# A minibinder against protease production enhancer protein

The binder covers a surface of protease production enhancer protein made of a largely hydrophobic helical face and the more polar loops beside it. The binder's third helix lies along that face, its first helix reaches toward the loops, and its second touches the edge of the site.

Target sequence: MKNVIKVVLVDDEILFRQGIKFMLDREEDFQVVFQASNGKELLDYLDNTDEQPDAILTDLKMPVLNGVETTKILHKKYPNTKIIALTSYDSHSFVANMIDVGAAAFVLKNAKPEELLYAIRQVADKGFYYNEKVLKILKEIELMKKNAKSELDAAFLSPREIEVLQLICEQKNTAQIAEILFISPRTVEGHRTNLLLKTESKNIAGLVVFAIQNRLALIDM

Starting binder sequence: MSEKEKIIEEAYELHLNIGAKYPIGSKEYIKKQRKVVDRLLKAKVMEGFAIITKEFLDYLEKQ

Co-folded model of the target and the binder:
């Protein structure tokens, strides 16, 4: 049986939140399981539910507890939760903050409705979705920071771990990576676990950011 | 602040003010929110969400 993607919507602007719910309700593979107007309502819901959502769509600017602070708390308490940030702006600081705290995707409200649907499906299946605009912003931010940071040498990663990391950045899932590298899916999952441990990353989105920051990702996506 | 950023901020304030004054789904709510959404579409700002929101307002009006 095909599983339904369980989605939580977090936005204090009721009209836009209801519009997104209306769009998702028209699709067979989505179920909106909760709506919140702020991060506190979201955290209260998660503290009292036995079933974790597959994705949380959150606006960055909200009263009470904003999306950046909410994401920090979520990654401490619910590290497997996948956050999709929605924004009216392409502000580099908001993009950087949400990615640094582990957002799985960042989608502009200017994007076509189909891109939002695609992003949710990609995050549910592959753990992240960064479009070309978001990747460009990340590269620009890292170039600005380069002079102030110590460089991290990737020599501590094995050649196989680097290959797996690069395929993750190309949005290949475990089965695809296993097929490309001629290894078992269990071996791929082992490499992913080692990558998370060695890079001190909390999730797949963190691995992608690590790869970009250390020039291990190919950017011609 | 750019012109598009000003339009976004104005639309956000108007959406909240309309929502605070009129019940969601009322004739006044739909009429006033449609004007804000049409402005966003005309200015080509937040187009994706404006399209979704326009469809939702059309749905509310038919109920």
């Amino acid at each position: 049986m095909k599983n339904v993607i369980k989605v939580v919507l977090v936005d204090d602007e009721i009209l836009f939140r209801q519009g997104i719910k209306f769009m998702l309700d028209r699709e067979e593979d989505f179920q909106v399981v909760f709506q919140a107007s702020n991060g506190k309502e979201l955290l209260d819901y998660l503290d009292n539910t036995d079933e974790q959502p597959d994705a949380i769509l959150t606006d960055l600017k909200m009263p009470v507890l904003n999306g950046v602070e909410t994401t920090k708390i979520l990654h401490k308490k619910y590290p497997n939760t996948k956050i999709i940030a929605l924004t009216s702006y392409d502000s580099h600081s908001f993009v950087a903050n949400m990615i640094d705290v582990g957002a799985a995707a960042f989608v502009l409200k200017n994007a076509k409705p189909e891109e939002l649907l695609y992003a949710i499906r990609q995050v549910a299946d592959k753990g992240f979705y960064y479009n070309e605009k978001v990747l460009k912003i990340l590269k620009e931010i890292e170039l600005m920071k380069k002079n102030a940071k110590s460089e991290l040498d990737a020599a501590f990663l094995s050649p196989r771990e680097i290959e797996v990391l690069q395929l993750i950045c190309e949005q290949k899932n475990t089965a695809q990576i296993a097929e490309i590298l001629f290894i078992s899916p269990r071996t791929v999952e082992g490499h992913r676990t080692n990558l998370l441990l060695k890079t001190e990353s909390k999730n797949i989105a963190g691995l992608v950011v690590f790869a970009i920051q250390n020039r291990l990702a190919l950017i011609d996506m | 602040m750019s012109e598009k950023e000003k339009i976004i901020e104005e639309a956000y304030e108007l959406h909240l003010n309309i929502g605070a004054k009129y019940p969601i789904g009322s004739k006044e709510y739909i009429k006033k929110q449609r004007k804000v959404v049409d402005r966003l579409l005309k200015a080509k700002v937040m187009e994706g969400f404006a399209i979704i929101t326009k469809e939702f307002l059309d749905y509310l009006e038919k109920q």

All structures and binding effects here are computed, and none has been measured. Each mutant is built on and compared with the template, meaning the best design so far.

## The central hydrophobic patch and the Tyr89 loop

F49K puts lysine in the binder's third helix. The original Phe49 rests against target Phe16, Ile20, Leu86, Lys109 and Leu116, and shares a backbone hydrogen bond with Lys109. The replacement seems to hurt predicted binding, and the template stays. The mutant cannot be placed reliably on the target, plausibly because burying a charge among hydrophobic side chains is costly.

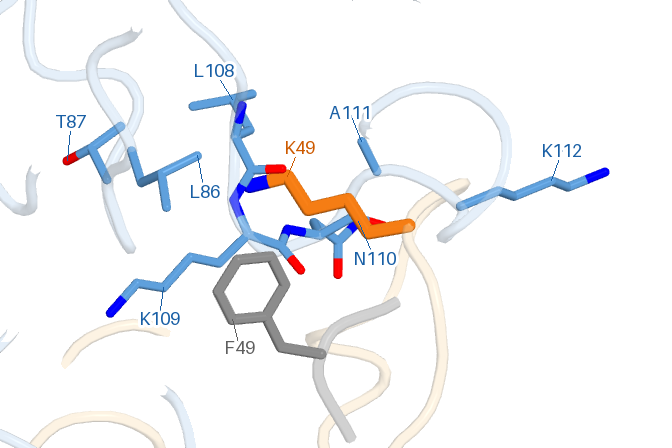
F49K laid onto the template's pose, with the old side chain gray, the new one orange, and target residues including Leu86 and Lys109 blue. These views use one predicted model apiece and draw its polar contacts as dashes; only those that persist from model to model count as bonds in the text.

E5K reverses the charge of binder Glu5, which leans on target Tyr89 from the first helix. The computed verdict is that binding worsens, so Glu5 remains. No dependable bound arrangement emerges, leaving no new contacts to explain the loss.

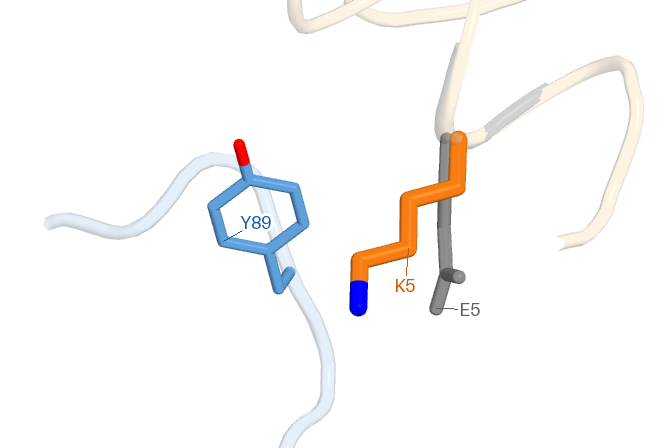
E5K laid onto the template's pose, beside target Tyr89.

F49Y adds a hydroxyl to binder Phe49, the ring lying among target Phe16, Ile20, Leu86, Lys109 and Leu116. In terms of predicted binding, this is a large improvement, and the mutant becomes the template. Tyr49 keeps target Phe16 and Lys109, including the backbone bond, and trades the other contacts for a hydrogen bond to target Glu13. Binder Ile51 now meets target Pro113, and binder Ile52 meets target Phe16. Unlike lysine, tyrosine probably preserves aromatic packing while supplying a polar partner for the carboxylate.

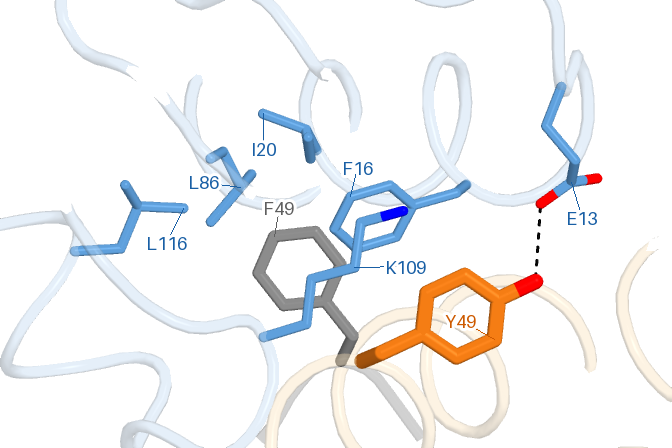
F49Y with target Glu13, Phe16, Ile20, Leu86, Lys109 and Leu116.

## The first helix and the acidic loop

Y12I replaces binder Tyr12, which hydrogen-bonds to target Asp12 and lies against target Glu13. There is reason to expect weaker binding, and Tyr12 stays. Ile12 makes no lasting target contact, probably because it has neither the reach nor the hydroxyl to engage this loop.

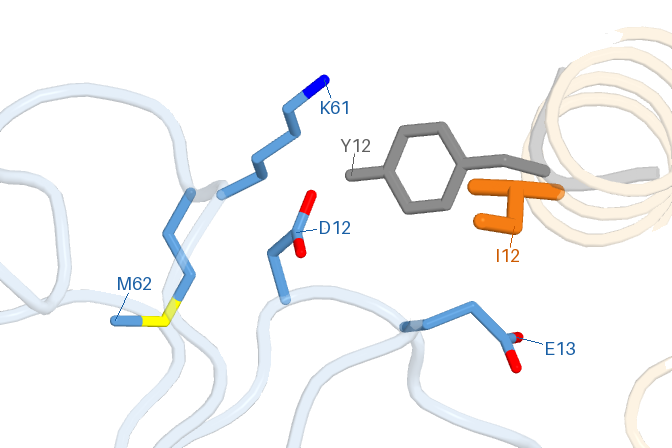
Y12I with target Asp12, Glu13, Lys61 and Met62.

L16F enlarges binder Leu16, which only grazes target Asp12 in this template. The replacement seems not to matter for predicted binding and is not carried forward. The new ring finds no steady partner. Binder Tyr12 switches its hydrogen bonding from target Asp12 to Ser88 and Lys109, binder Tyr29 gains contact with target Leu15, and binder Thr53 loses target Phe16. These shifts may roughly cancel.

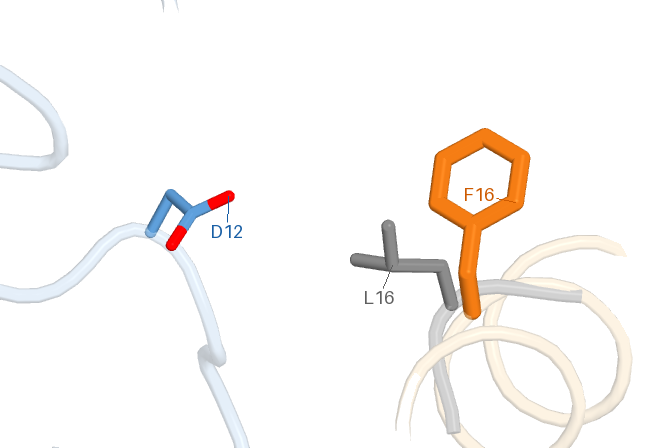
L16F beside target Asp12.

## The third helix against the target

G48W puts tryptophan at binder Gly48, whose backbone hydrogen-bonds to those of target Lys109 and Asn110. The verdict on modelled binding is that it worsens greatly, so glycine stays. Trp48 touches target Ile20, Met23, Lys112 and Pro113 and bonds to the backbone of Ala111. However, binder Tyr49 loses its hold on target Glu13 and Lys109, and the first helix's contacts shift, bringing binder Glu5 near the like-charged target Asp90. The bulky ring appears to gain its contacts by displacing more valuable ones.

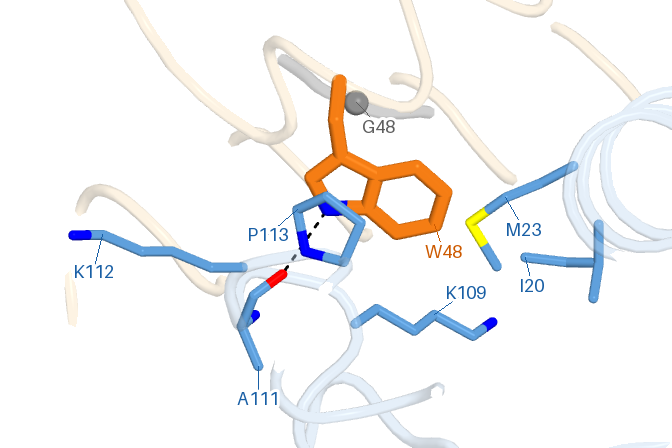
G48W with the old binder laid onto the new pose, among target Ile20, Met23, Lys109, Ala111, Lys112 and Pro113.

I52V trims a carbon from binder Ile52, which nestles against target Phe16, Gly19, Ile20, Met23 and Pro113. For predicted binding, this is a step backward from the template, which is retained. Val52 no longer reaches target Phe16 or Met23, suggesting that the longer side chain fills this hydrophobic space more completely.

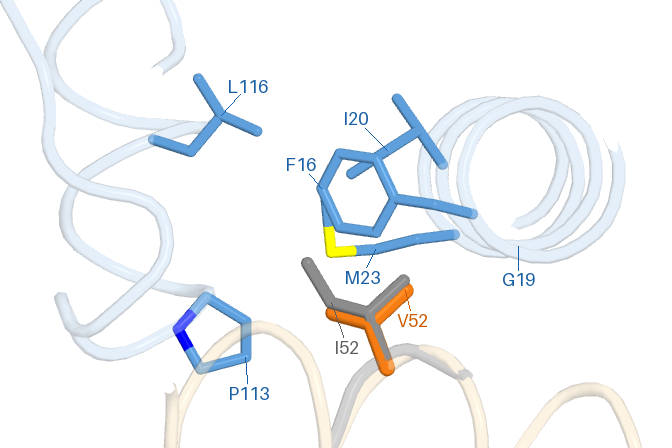
I52V with target Phe16, Gly19, Ile20, Met23, Pro113 and Leu116.

## Around target Ile14 and Leu15

Q33N shortens binder Gln33, a second-helix residue resting on target Leu15. Binding is expected to be much weaker, and Gln33 is kept. Asn33 still touches that leucine, now joined by binder Tyr29. Binder Tyr12 moves its hydrogen bond from target Asp12 to Lys109, while binder Tyr49 loses its packing against that lysine. Some of these shifts also accompany the neutral L16F, so the contacts do not readily explain so large a loss.

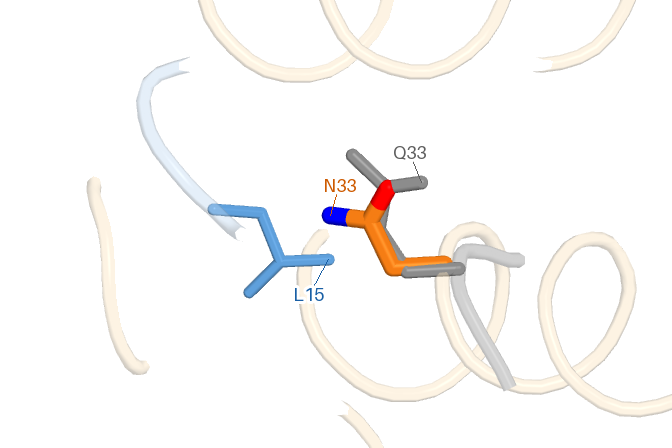
Q33N beside target Leu15.

Y29F removes the hydroxyl from binder Tyr29, which just brushes target Leu15 from the second helix. This seems to help predicted binding, and the mutant becomes the template, now F49Y/Y29F. Phe29 settles against target Ile14 and Leu15, and binder loop residue Ile24 gains contact with target Ile14 and Gln18. With no hydroxyl to keep solvated, the ring can probably sit closer to these aliphatic side chains.

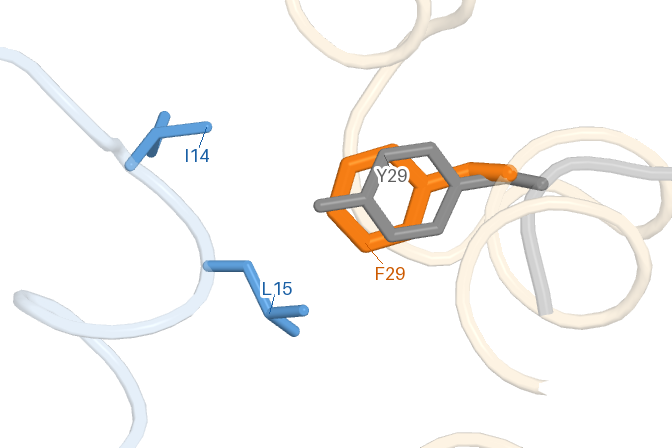
Y29F with target Ile14 and Leu15.

G19I adds a branched side chain at binder Gly19, a first-helix position in marginal contact with target Ile14. The computed verdict is much poorer binding, and the template is unchanged. Ile19 only skims target Glu13. Binder Leu16 loses the contacts it has in this template with target Asp12 and Glu13, and binder Ile24 loses target Ile14. Isoleucine may be bulky enough to push its neighbours away from the surface.

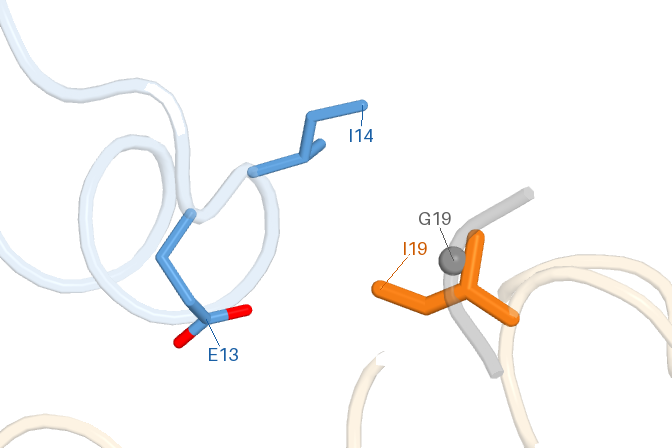
G19I with target Glu13 and Ile14.

## The first helix and the loop contacts

E9D shortens binder Glu9, which forms a salt bridge with target Lys61 and a hydrogen bond to target Tyr89. In predicted binding, it is neither a gain nor a loss, and the template keeps Glu9. Asp9 makes both interactions, so the site appears to accommodate either length.

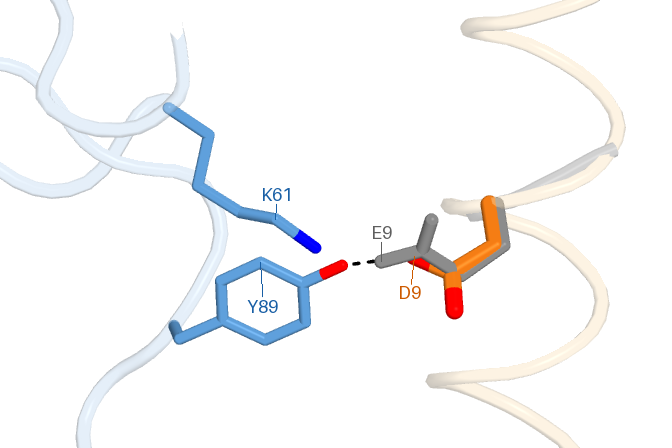
E9D with target Lys61 and Tyr89.

M46E puts a carboxylate in the loop before the binder's third helix, where Met46 lies against target Lys109 and bonds through its backbone to target Asn110. There is reason to expect far weaker binding, so Met46 stays. The mutant has no trustworthy bound position. A nearby lysine does not guarantee a useful salt bridge: methionine may be covering its hydrocarbon stem, a role that suits glutamate poorly.

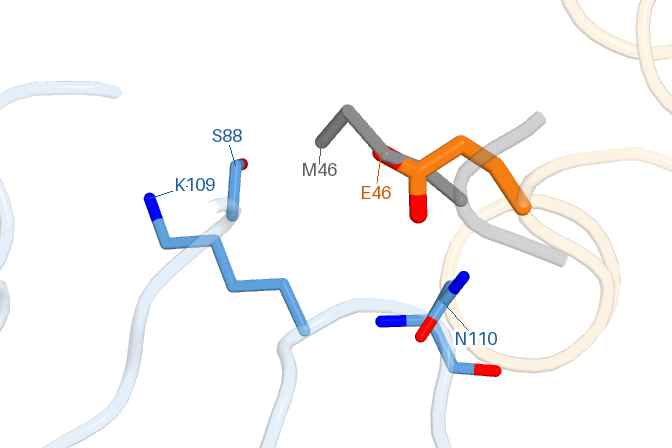
M46E with target Ser88, Lys109 and Asn110.

G19A adds a methyl group to binder Gly19, at the fringe of target Ile14. The replacement seems to help modelled binding and joins the template, now F49Y/Y29F/G19A. Ala19 still only grazes that isoleucine, so contacts do not explain the gain. Alanine favors a helix more than glycine does, and may steady this one without the crowding suspected for G19I.

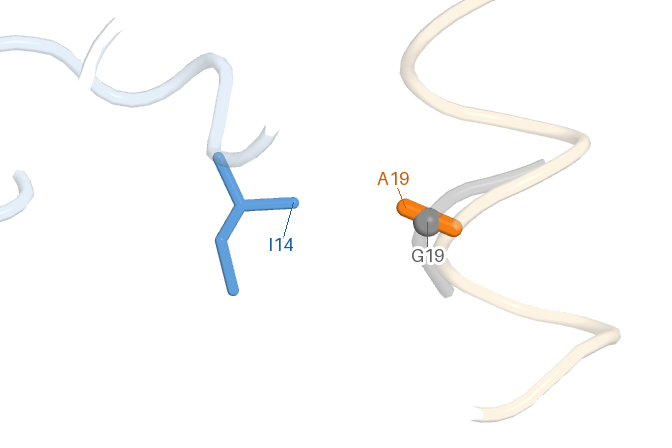
G19A beside target Ile14.

E9Q removes the charge from binder Glu9, the partner of target Lys61 and Tyr89. The verdict is that predicted binding holds steady, and the replacement is not adopted. Gln9 loses both the salt bridge and the hydrogen bond, keeping only a faint contact with target Tyr89. Those bonds probably contribute little net benefit, perhaps because water competes for the same groups.

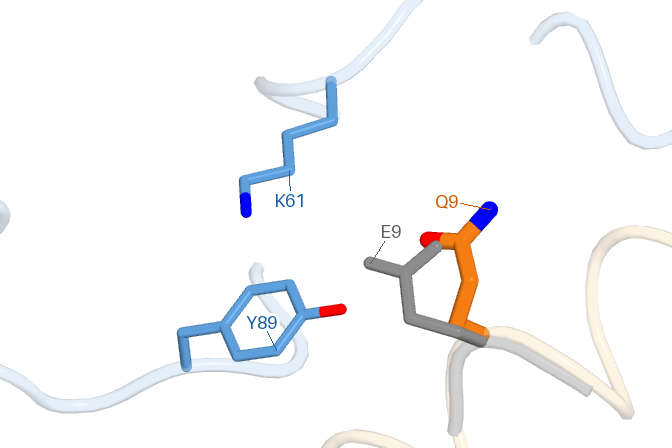
E9Q with target Lys61 and Tyr89.

## The two ends of the third helix

L57I moves the branch point of binder Leu57, which rests on target Leu15. Computed binding is level with that of the template, which keeps leucine. Ile57 retains the contact, although binder Ile24 loses target Ile14 and binder Met46 loses its backbone bond to target Asn110. Either aliphatic shape appears adequate here.

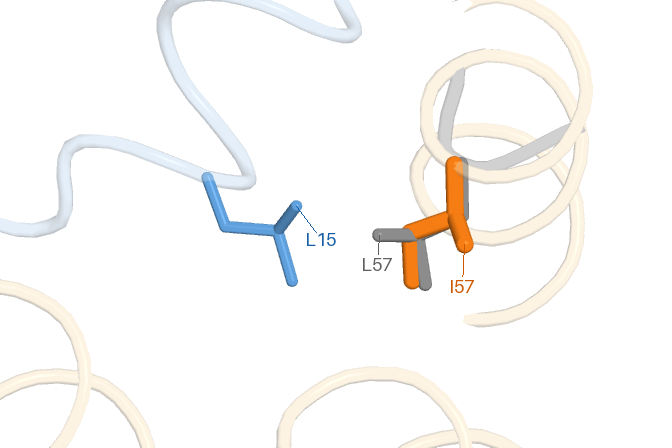
L57I beside target Leu15.

E55F puts an aromatic ring in place of binder Glu55, the salt-bridge partner of target Arg26. Much weaker binding is expected, and Glu55 remains. No reliable complex emerges. Losing the charge pair is a plausible cause, though a hydrophobic ring in a polar setting may carry its own cost.

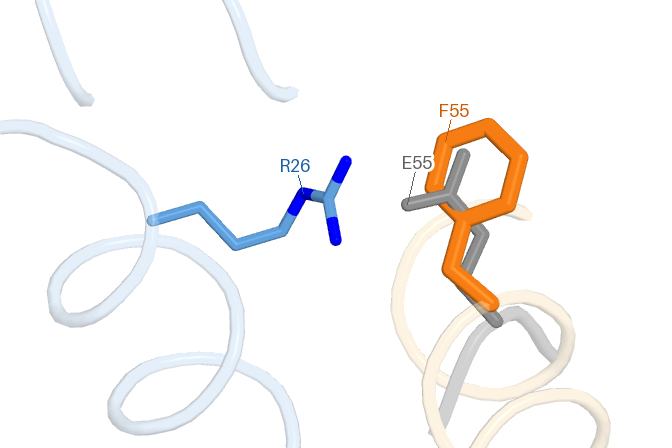
E55F beside target Arg26.

E47Q neutralizes binder Glu47, which lightly touches target Lys109 and Asn110 at the start of the third helix. It seems to make no difference to predicted binding and is not carried forward. Gln47 bonds through its backbone to target Asn110, while binder Ile8 loses target Ser88. A backbone bond needs no particular side chain, and the charge here appears dispensable.

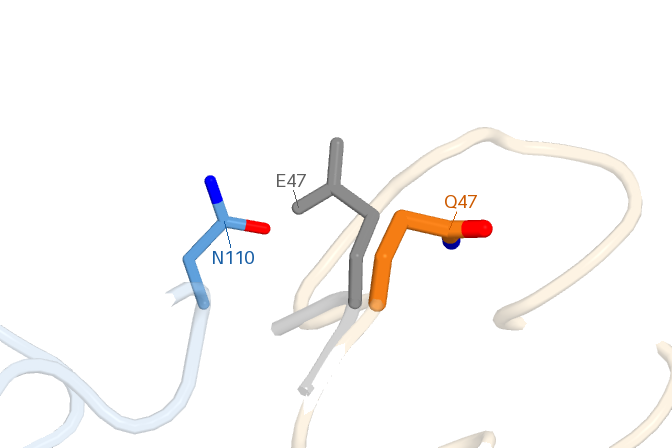
E47Q beside target Asn110.

## The whole interface

The best design of the series carries G19A/Y29F/F49Y and ranks far above the start in predicted binding, with a confidently modelled interface.

Final binder sequence: MSEKEKIIEEAYELHLNIAAKYPIGSKEFIKKQRKVVDRLLKAKVMEGYAIITKEFLDYLEKQ

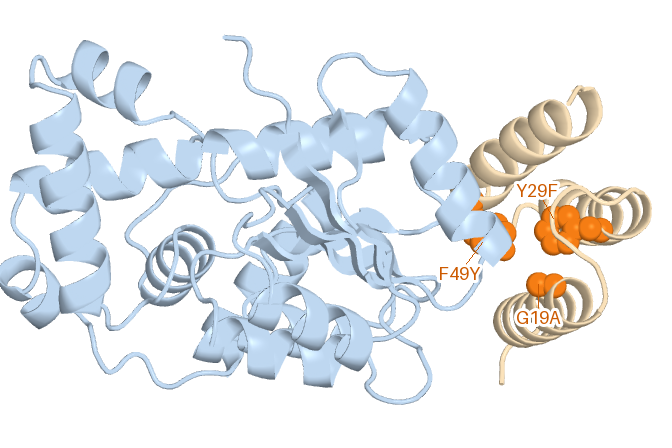
The final complex, with the target pale blue, the binder pale orange and the G19A/Y29F/F49Y side chains as orange spheres.

The predictions favor a close hydrophobic fit with a few well-placed polar groups. On the binder's third helix, that means tyrosine at 49 to reach target Glu13, a full-length isoleucine at 52, glycine at 48 where the backbones meet, and glutamate at 55 facing target Arg26. Elsewhere on the binder, they favor methionine at 46, tyrosine at 12 against the acidic loop, phenylalanine at 29 and glutamine at 33 beside target Leu15, and a small helix-forming alanine at 19. Binder Thr53, Phe56 and Tyr59 also cover the target helix, but are not varied.

Binder positions 9, 47 and 57 tolerate the conservative replacements tried. The predictions argue against lysine at 5 or 49, glutamate at 46, bulk at 19 or 48, shorter side chains at 12, 33 or 52, and a hydrophobic ring at 55.